Researcher: The target is a DUF3168 domain-containing protein.

Target sequence: MSYAVSAPLQLAVFAALSSDAALAGLIDDAIFDAIPVGDVPPLYVRLGEEEVRDASDGTGAGAIHVFSVAIVSTAPGYADAKGVAGAISDALHNRDLTLSRGRLVSLQFERASAKFISAAQARQIDMQFRARVQDG

Starting minibinder sequence: QNDYDEDNDEVEVTVFYPDTGKRIVLRKKNEKRKFPFKFSDILSLVPDDEDFEIRPRLVPKSEQ

Co-folded model of the target and the binder:
């Protein structure tokens, strides 16, 4: 068990994505916070690793958390994965999520990349979001 | 705190296609200190059969 599963930010992000109606319409409940052992659906979302950056270097307060959300698709192109990426952006960008500990000051899109992964025969879109968190 | 401020009021988004090396550059004013693009609008520029990267950066007024 990792602290990433119990982290206030990851819990809030998982809850926000899991409760989003547009995203549910595209992928049902196929949102994972760790890669499950065994078969995975042909279109799913996985919460990726979180990196903490020292916020005192240029922002004056708190910590910056950069986390990834991955969309994985075995479809022959990016059409389905792009739809999911749009829904994820709508669900997270500028949202004021309630954390179980600490408080979310801001949540913004940072960057994205999409690659065909020949070893997996799947297309993956990685989205990165930047969250400013203050301790409480 | 946002990275958007009075001195960084424009956002440049580069859409990069690694297979061809092609780039599309978009710029938009950020008057509300938020990322000014709708993500679905950016995605509409990308063909469904190409790998891509979406790379925002802040553009300081000194470069404008």
């Amino acid at each position: 068990m990792s602290y990433a599963v119990s982290a206030p930010l990851q819990l809030a992000v998982f809850a926000a994505l899991s409760s989003d109606a547009a995203l549910a319409g595209l992928i049902d409940d196929a949102i994972f916070d760790a890669i499950p052992v065994g078969d995975v659906p042909p279109l799913y979302v996985r919460l990726g690793e979180e990196e903490v950056r020292d916020a005192s270097d240029g922002t004056g307060a708190g910590a910056i958390h950069v986390f990834s959300v991955a969309i994985v698709s075995t479809a022959p192109g990016y059409a389905d994965a792009k739809g999911v990426a749009g829904a994820i952006s709508d669900a997270l960008h500028n949202r004021d999520l309630t954390l179980s500990r600490g408080r979310l000051v801001s949540l913004q899109f940072e960057r994205a990349s999409a690659k065909f992964i020949s070893a997996a025969q799947a297309r993956q879109i990685d989205m990165q979001f930047r969250a400013r968190v203050q301790d409480g | 705190q946002n990275d958007y401020d009075e001195d960084n009021d424009e956002v440049e988004v580069t859409v990069f296609y690694p297979d061809t090396g092609k780039r599309i550059v978009l710029r938009k004013k950020n008057e509300k200190r938020k990322f000014p693009f709708k993500f679905s609008d950016i995605l509409s520029l990308v063909p469904d059969d190409e790998d891509f990267e979406i790379r925002p950066r802040l553009v300081p007024k000194s470069e404008q």

Modeller: None of these binders has been made or assayed; their structures and binding effects are all predictions.

Researcher: What does F35S, in a binder loop, do?

Modeller: The mutant is predicted to bind more weakly than the starting design, which remains the current lead. F35 rests against target H93 and F109, whereas serine makes no lasting contact. Binder K34 also loses target N94, and binder I54 loses target F109, so the ring may help seat other parts of the binder.

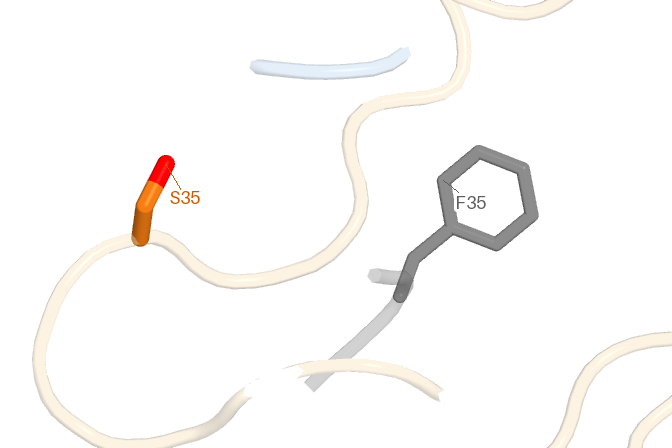
F35S, with the old binder laid onto the new pose and no target residue near enough to draw; close-ups show old side chains in gray, new ones in orange and target residues in blue. The close-ups each come from a single predicted structure, whose polar contacts are dashed; the text goes by what most predictions agree on, which may be fewer bonds.

Researcher: And R55E, on the binder's third strand?

Modeller: It is predicted to be neutral and is not kept. The arginine has no stable partner, and glutamate only grazes target R111 despite their opposite charges. Meanwhile, binder E53 loses its contact with target S113.

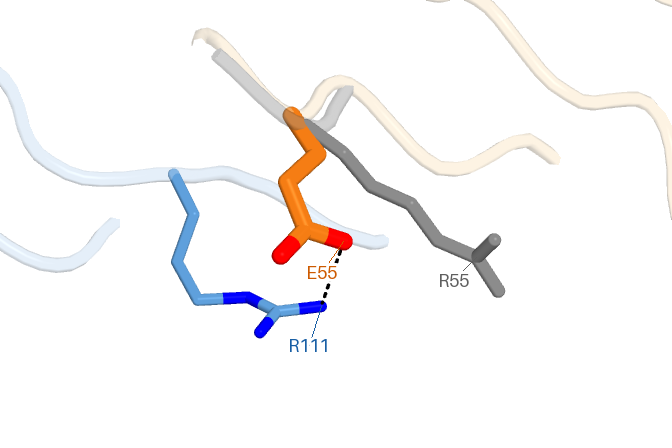
R55E beside target R111.

Researcher: What about D48L, in the loop before that strand?

Modeller: That is predicted to be deleterious. Leucine preserves the backbone hydrogen bond with target Y78 and the contact with target A79, but it can only lie against target K82, where aspartate forms a salt bridge. A new contact between binder L43 and target A85 apparently cannot repay the lost charge pairing.

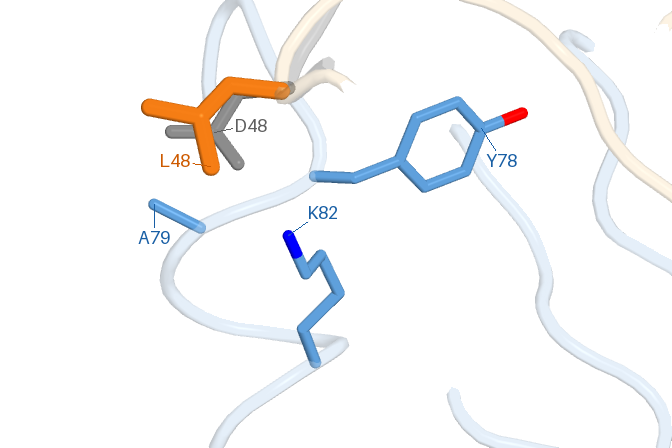
D48L with target Y78, A79 and K82.

Researcher: How does D51I, in the same loop, fare?

Modeller: It is predicted to bind more weakly. D51 hydrogen-bonds to target Y78 and to the backbone of target F116. Isoleucine sits against target Y78, A114 and K115, and binder F52 gains target I125, but both hydrogen bonds disappear. The site seems to need a side chain that can accept them.

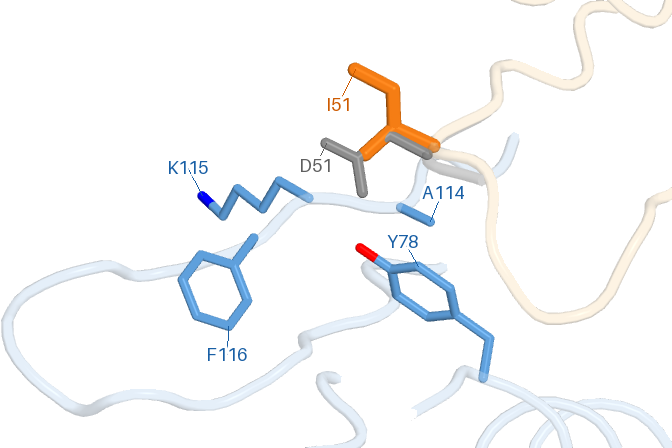
D51I among target Y78, A114, K115 and F116.

Researcher: What if the loop substitutions N2E, D3E and F35H come together?

Modeller: They are predicted to be tolerated, with no gain, so the current lead stands. Neither glutamate holds a target contact. Histidine lies against target H93 and Q108 and adds a backbone hydrogen bond to H93, though it gives up target F109. Other contacts rearrange, with binder K38 reaching target H93 and binder L43 losing its hydrogen bond to target K82. A ring at position 35 may preserve what serine cannot, but this mutant does not isolate it.

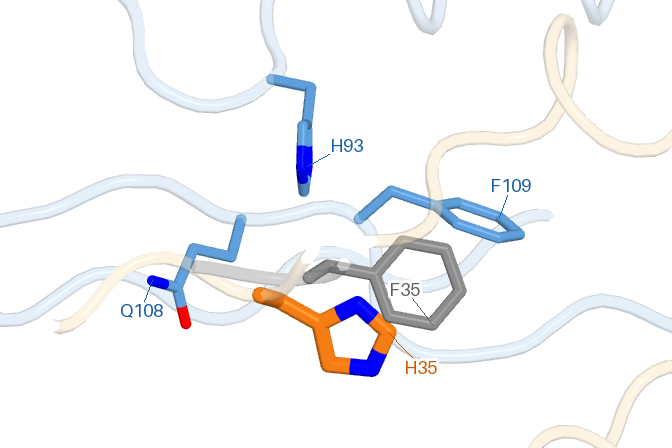
F35H with target H93, Q108 and F109.

Researcher: And D3E alone?

Modeller: Predicted binding is essentially unchanged, and D3 stays. The longer glutamate forms a salt bridge with target R132, where aspartate has no persistent partner. An ion pair near a chain end may gain too little to offset lost mobility and hydration.

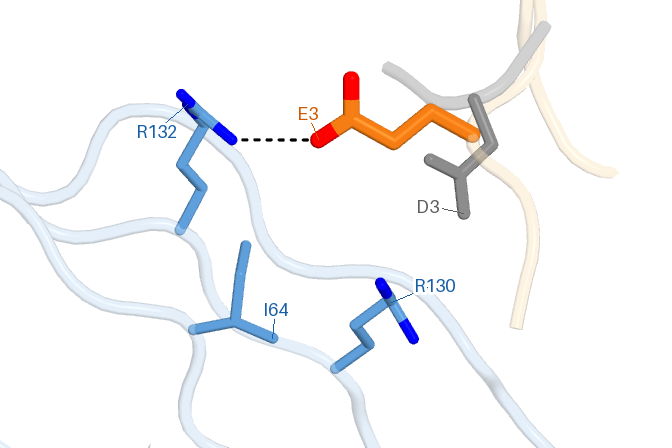
D3E with target I64, R130 and R132.

Researcher: Back at binder position 51, what does D51F do?

Modeller: It is predicted to be severely damaging. The ring meets target Y78, K115 and F116, and binder F52 again reaches target I125. However, both of aspartate's hydrogen bonds are lost, along with its contact with target A114. As with isoleucine, hydrophobic surface seems a poor replacement for those bonds, and the extra bulk may add to the cost.

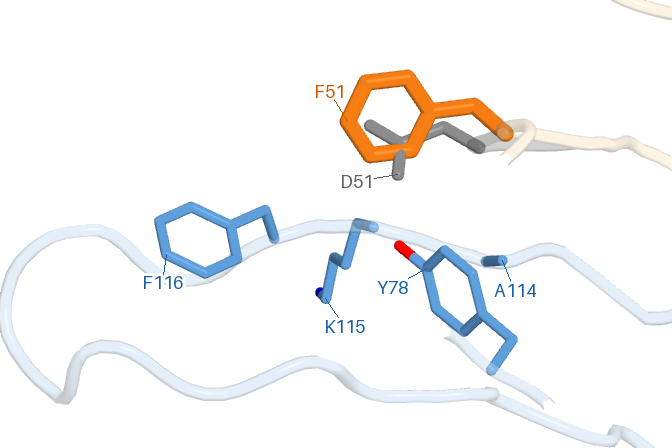
D51F among target Y78, A114, K115 and F116.

Researcher: What happens with I54P, in the third strand?

Modeller: The mutant is predicted to bind far more weakly, and it cannot be placed reliably on the target. I54 lies against target F109 and A112 and shares a backbone hydrogen bond with A112. Proline lacks an amide hydrogen and restricts the backbone, so it probably disrupts the pairing between binder and target strands.

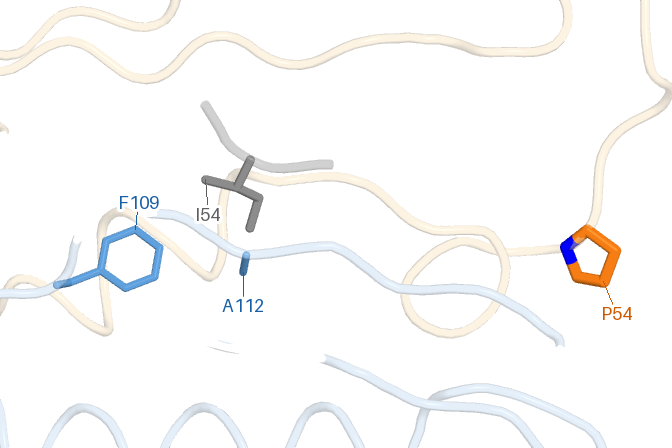
I54P laid onto the earlier design's pose, with target F109 and A112.

Researcher: How about F39Y, in the binder's first helix, with I54Q and R55Y?

Modeller: The combination is predicted to be strongly deleterious, leaving no trustworthy bound structure. In the current lead, F39 nestles among target A85, S89, F109 and M127, and I54 shares target F109, while R55 has no regular partner. Adding polar groups to this largely hydrophobic patch could explain the result, but no single substitution can be blamed.

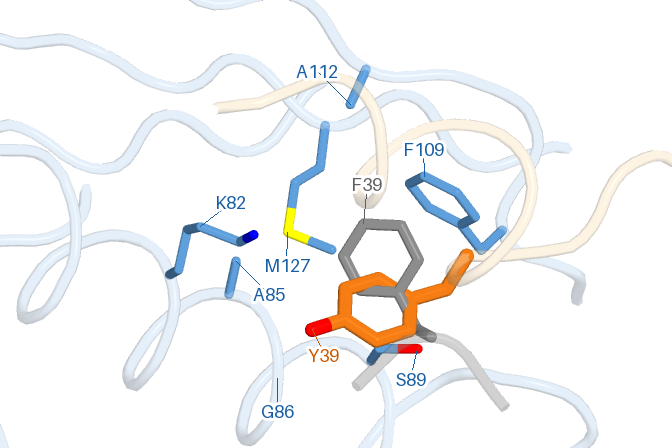
F39Y with target residues including A85, S89, F109 and M127.

Researcher: What does Y4H do in the binder's N-terminal loop?

Modeller: It is predicted to bind more weakly. Tyrosine leans on target Q108, while histidine keeps no consistent contact. The smaller ring may simply fall short of that surface.

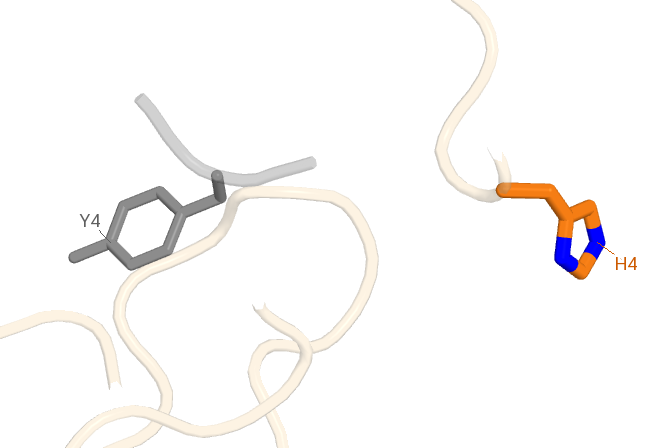
Y4H, with the old binder laid onto the new pose and no target residue within drawing range.

Researcher: And Q1Y and D3W in that loop, with F52M in the third strand?

Modeller: Together they are predicted to be highly damaging, and the binding geometry becomes uncertain. Q1 and D3 have no stable contacts to lose, whereas F52 lies against target A114 and pairs with its backbone. Methionine might support that pairing less well, or the new aromatic residues might interfere; their effects cannot be separated.

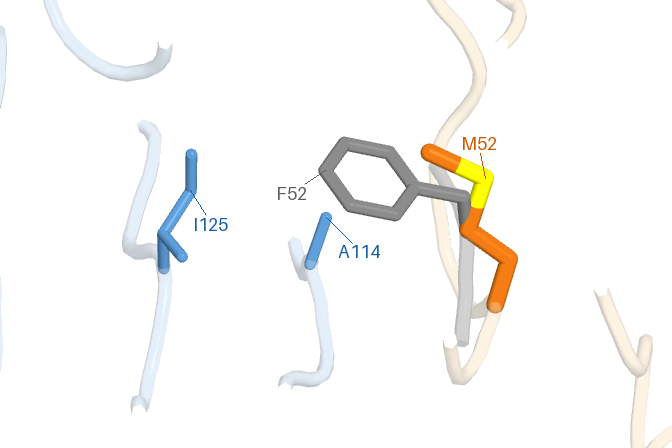
F52M with target A114 and I125.

Researcher: What about Q1N, E50V and R55E?

Modeller: This mutant is predicted to bind more tightly and becomes the current lead, carrying all three substitutions forward. E55 now forms a salt bridge with target R111, replacing a like charge with a complementary one. Binder position 1 still has no settled contact, and loop position 50 only brushes target Y78 with either side chain. Because R55E alone is neutral, the gain appears to need one or both of its companions, though their contacts do not show why.

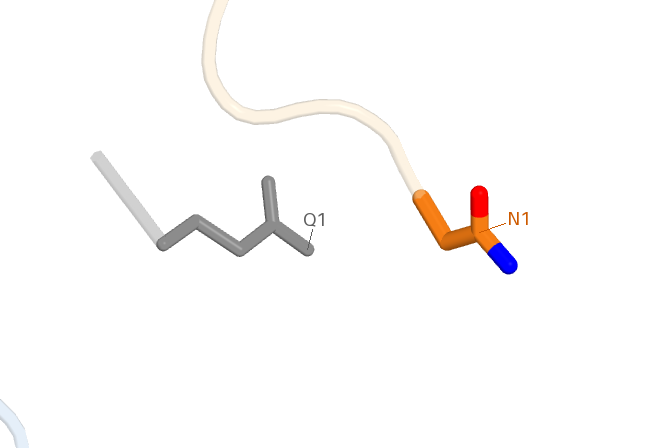
Q1N, with the old binder laid onto the new pose and no target residue close enough to show.

Researcher: How does R33G, in a binder loop, compare with that lead?

Modeller: It is predicted to be neutral and is not adopted. Both residues only skim target Q108, suggesting that the arginine side chain adds little to the interface.

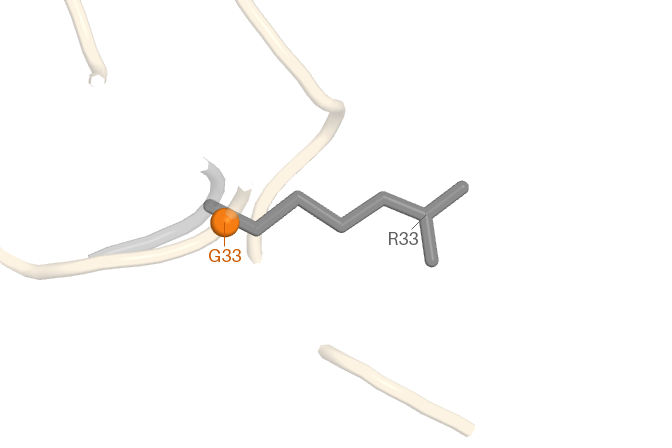
R33G, with no target residue near enough to draw.

Researcher: What is the effect of K38R, D48V and D51I, all in loops?

Modeller: The mutant is predicted to bind much more weakly, with no dependable placement on the target. K38 has only a marginal contact with target D90, but replacing both aspartates removes the groups that bond to target K82, Y78 and F116. That fits the earlier losses at positions 48 and 51, although K38R may contribute too.

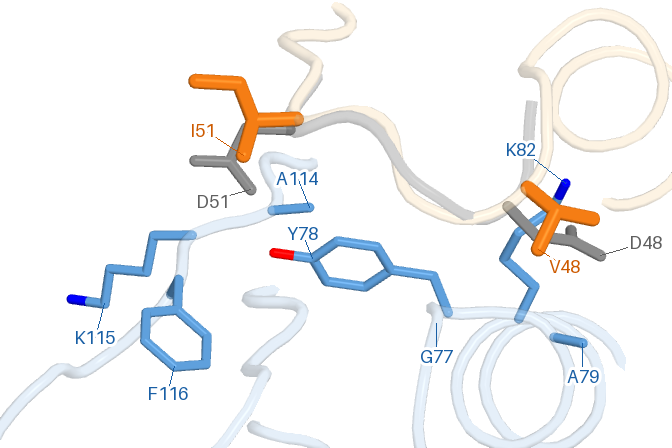
D48V and D51I with target residues including Y78, K82, K115 and F116.

Researcher: And V50I?

Modeller: It is predicted to be tolerated without benefit, so valine stays. Either side chain makes only glancing contact with target Y78. A salt bridge appears between binder D3 and target R130, but again an ion pair at that position brings no evident advantage.

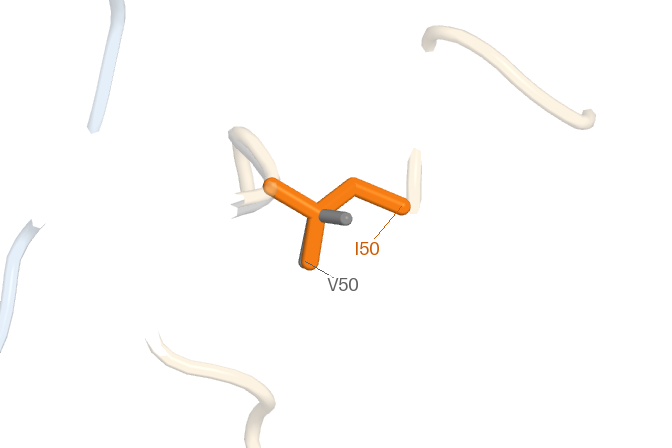
V50I, with no target residue within drawing range.

Researcher: What does F39M do in the first helix?

Modeller: It is predicted to be advantageous and joins the current lead. Phenylalanine contacts target A85, S89, F109, A112 and M127; methionine keeps S89 and F109 and trades the rest for target G86. Elsewhere, binder D3 pairs with target R130, and binder F35 exchanges its contact with target H93 for a backbone hydrogen bond to target Q108. A flexible hydrophobic chain may fit between the target's helix and strand more comfortably than a rigid ring.

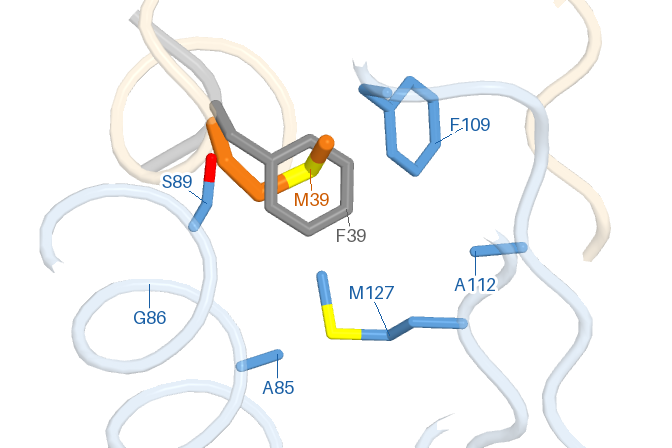
F39M with target A85, G86, S89, F109, A112 and M127.

Researcher: How do the loop substitutions K34Y, D48E and V50F fare together?

Modeller: They are predicted to be deleterious and are dropped. Y34 loses lysine's contact with target N94, and F50 scarcely reaches target Y78. E48 keeps the backbone bond with target Y78 and adds a hydrogen bond to the backbone of target A79, but loses the salt bridge with target K82. Binder F35 also switches its backbone bond from target Q108 to H93. Length may matter as well as charge at position 48, though this is not isolated.

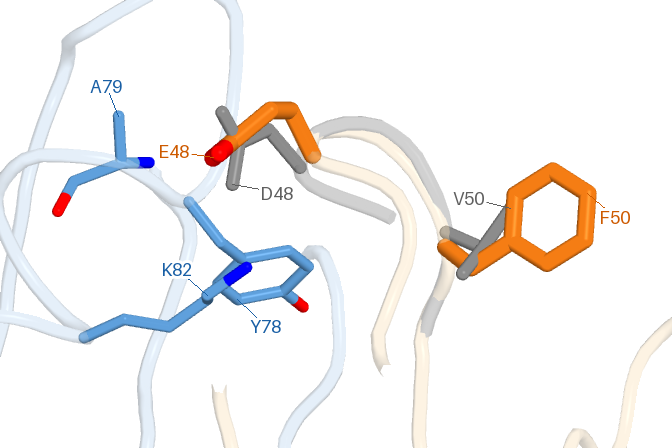
D48E and V50F with target Y78, A79 and K82.

Researcher: What about N1E, F35L and F52Y?

Modeller: This mutant is predicted to bind far more weakly. L35 loses the contact with target F109 and the backbone bond to target Q108, and binder E55 loses its salt bridge with target R111. Y52 retains phenylalanine's interactions with target A114, and position 1 stays peripheral. Losing the ring at 35 is a plausible cause, given F35S, but the other substitutions cannot be cleared.

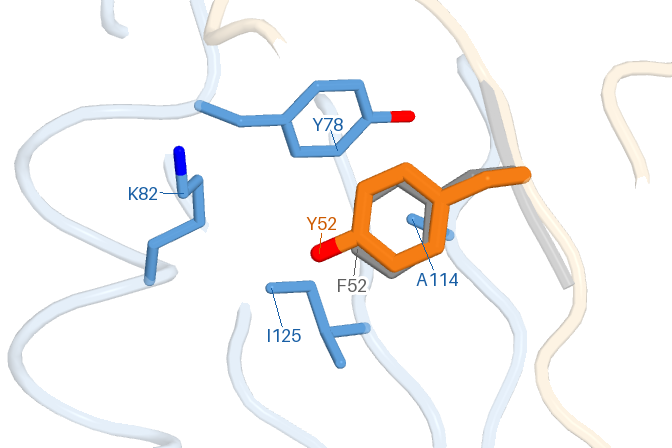
F52Y with target Y78, K82, A114 and I125.

Researcher: And L43E, in the first helix?

Modeller: It is predicted to be very damaging. Like leucine, glutamate lies against target K82 and hydrogen-bonds to it through the backbone, but the binder shifts. Binder D3 loses target R130, binder M39 loses target S89, and binder F35 swaps its bond to target Q108 for contact with target H93. Despite the nearby lysine, this position probably suits a hydrophobic side chain, since partly burying a carboxylate is costly.

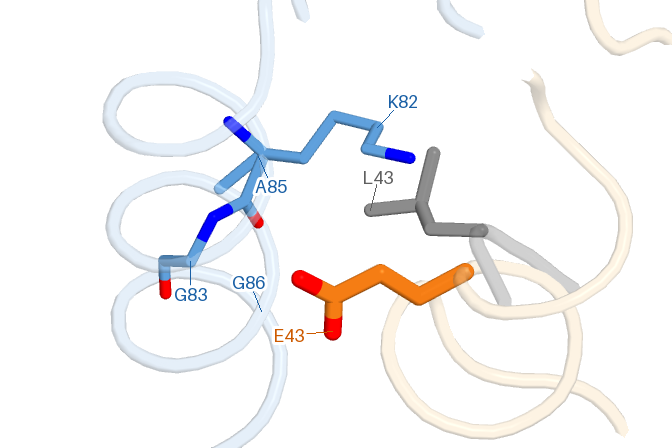
L43E with target K82, G83, A85 and G86.

Researcher: Which design comes out best overall?

Modeller: The one carrying Q1N, F39M, E50V and R55E. It is predicted to bind far more tightly than the starting design, and its interface is modelled with confidence.

Final sequence: NNDYDEDNDEVEVTVFYPDTGKRIVLRKKNEKRKFPFKMSDILSLVPDDVDFEIEPRLVPKSEQ

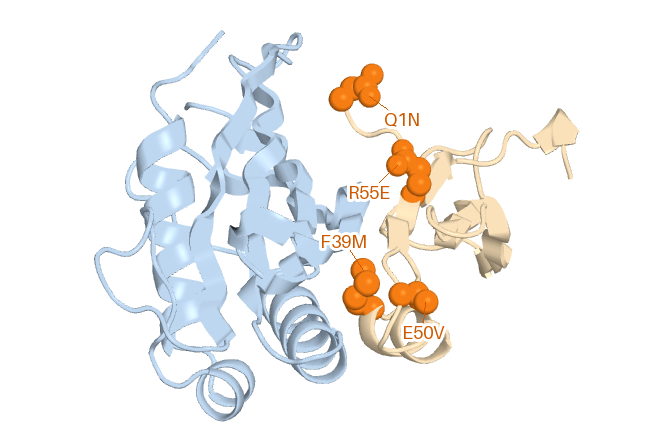
The final complex, with the target in pale blue, the binder in pale orange and the side chains of Q1N, F39M, E50V and R55E as orange spheres.

Researcher: What does this target want from a binder?

Modeller: The predictions favor a binder strand that pairs with the target's, through backbone bonds from F52 and I54 to target A114 and A112. Alongside it, they favor hydrophobic cover for target F109 from binder F35, M39, I54 and P56. Methionine is preferred to phenylalanine at 39, and a ring appears useful at 35. Leucine at binder position 43 suits the surface by target K82, and tyrosine does better than histidine at binder position 4.

They also favor precisely placed acids: binder D48 for target K82, and binder D51 for target Y78 and the backbone of target F116. Binder E55 complements target R111, although its predicted benefit appears only alongside Q1N and E50V. Extra salt bridges from binder position 3 seem to offer little alone.

The predictions argue against hydrophobic replacements for D48 or D51, proline at 54, serine at 35 and glutamate at 43, even with a target lysine next to it.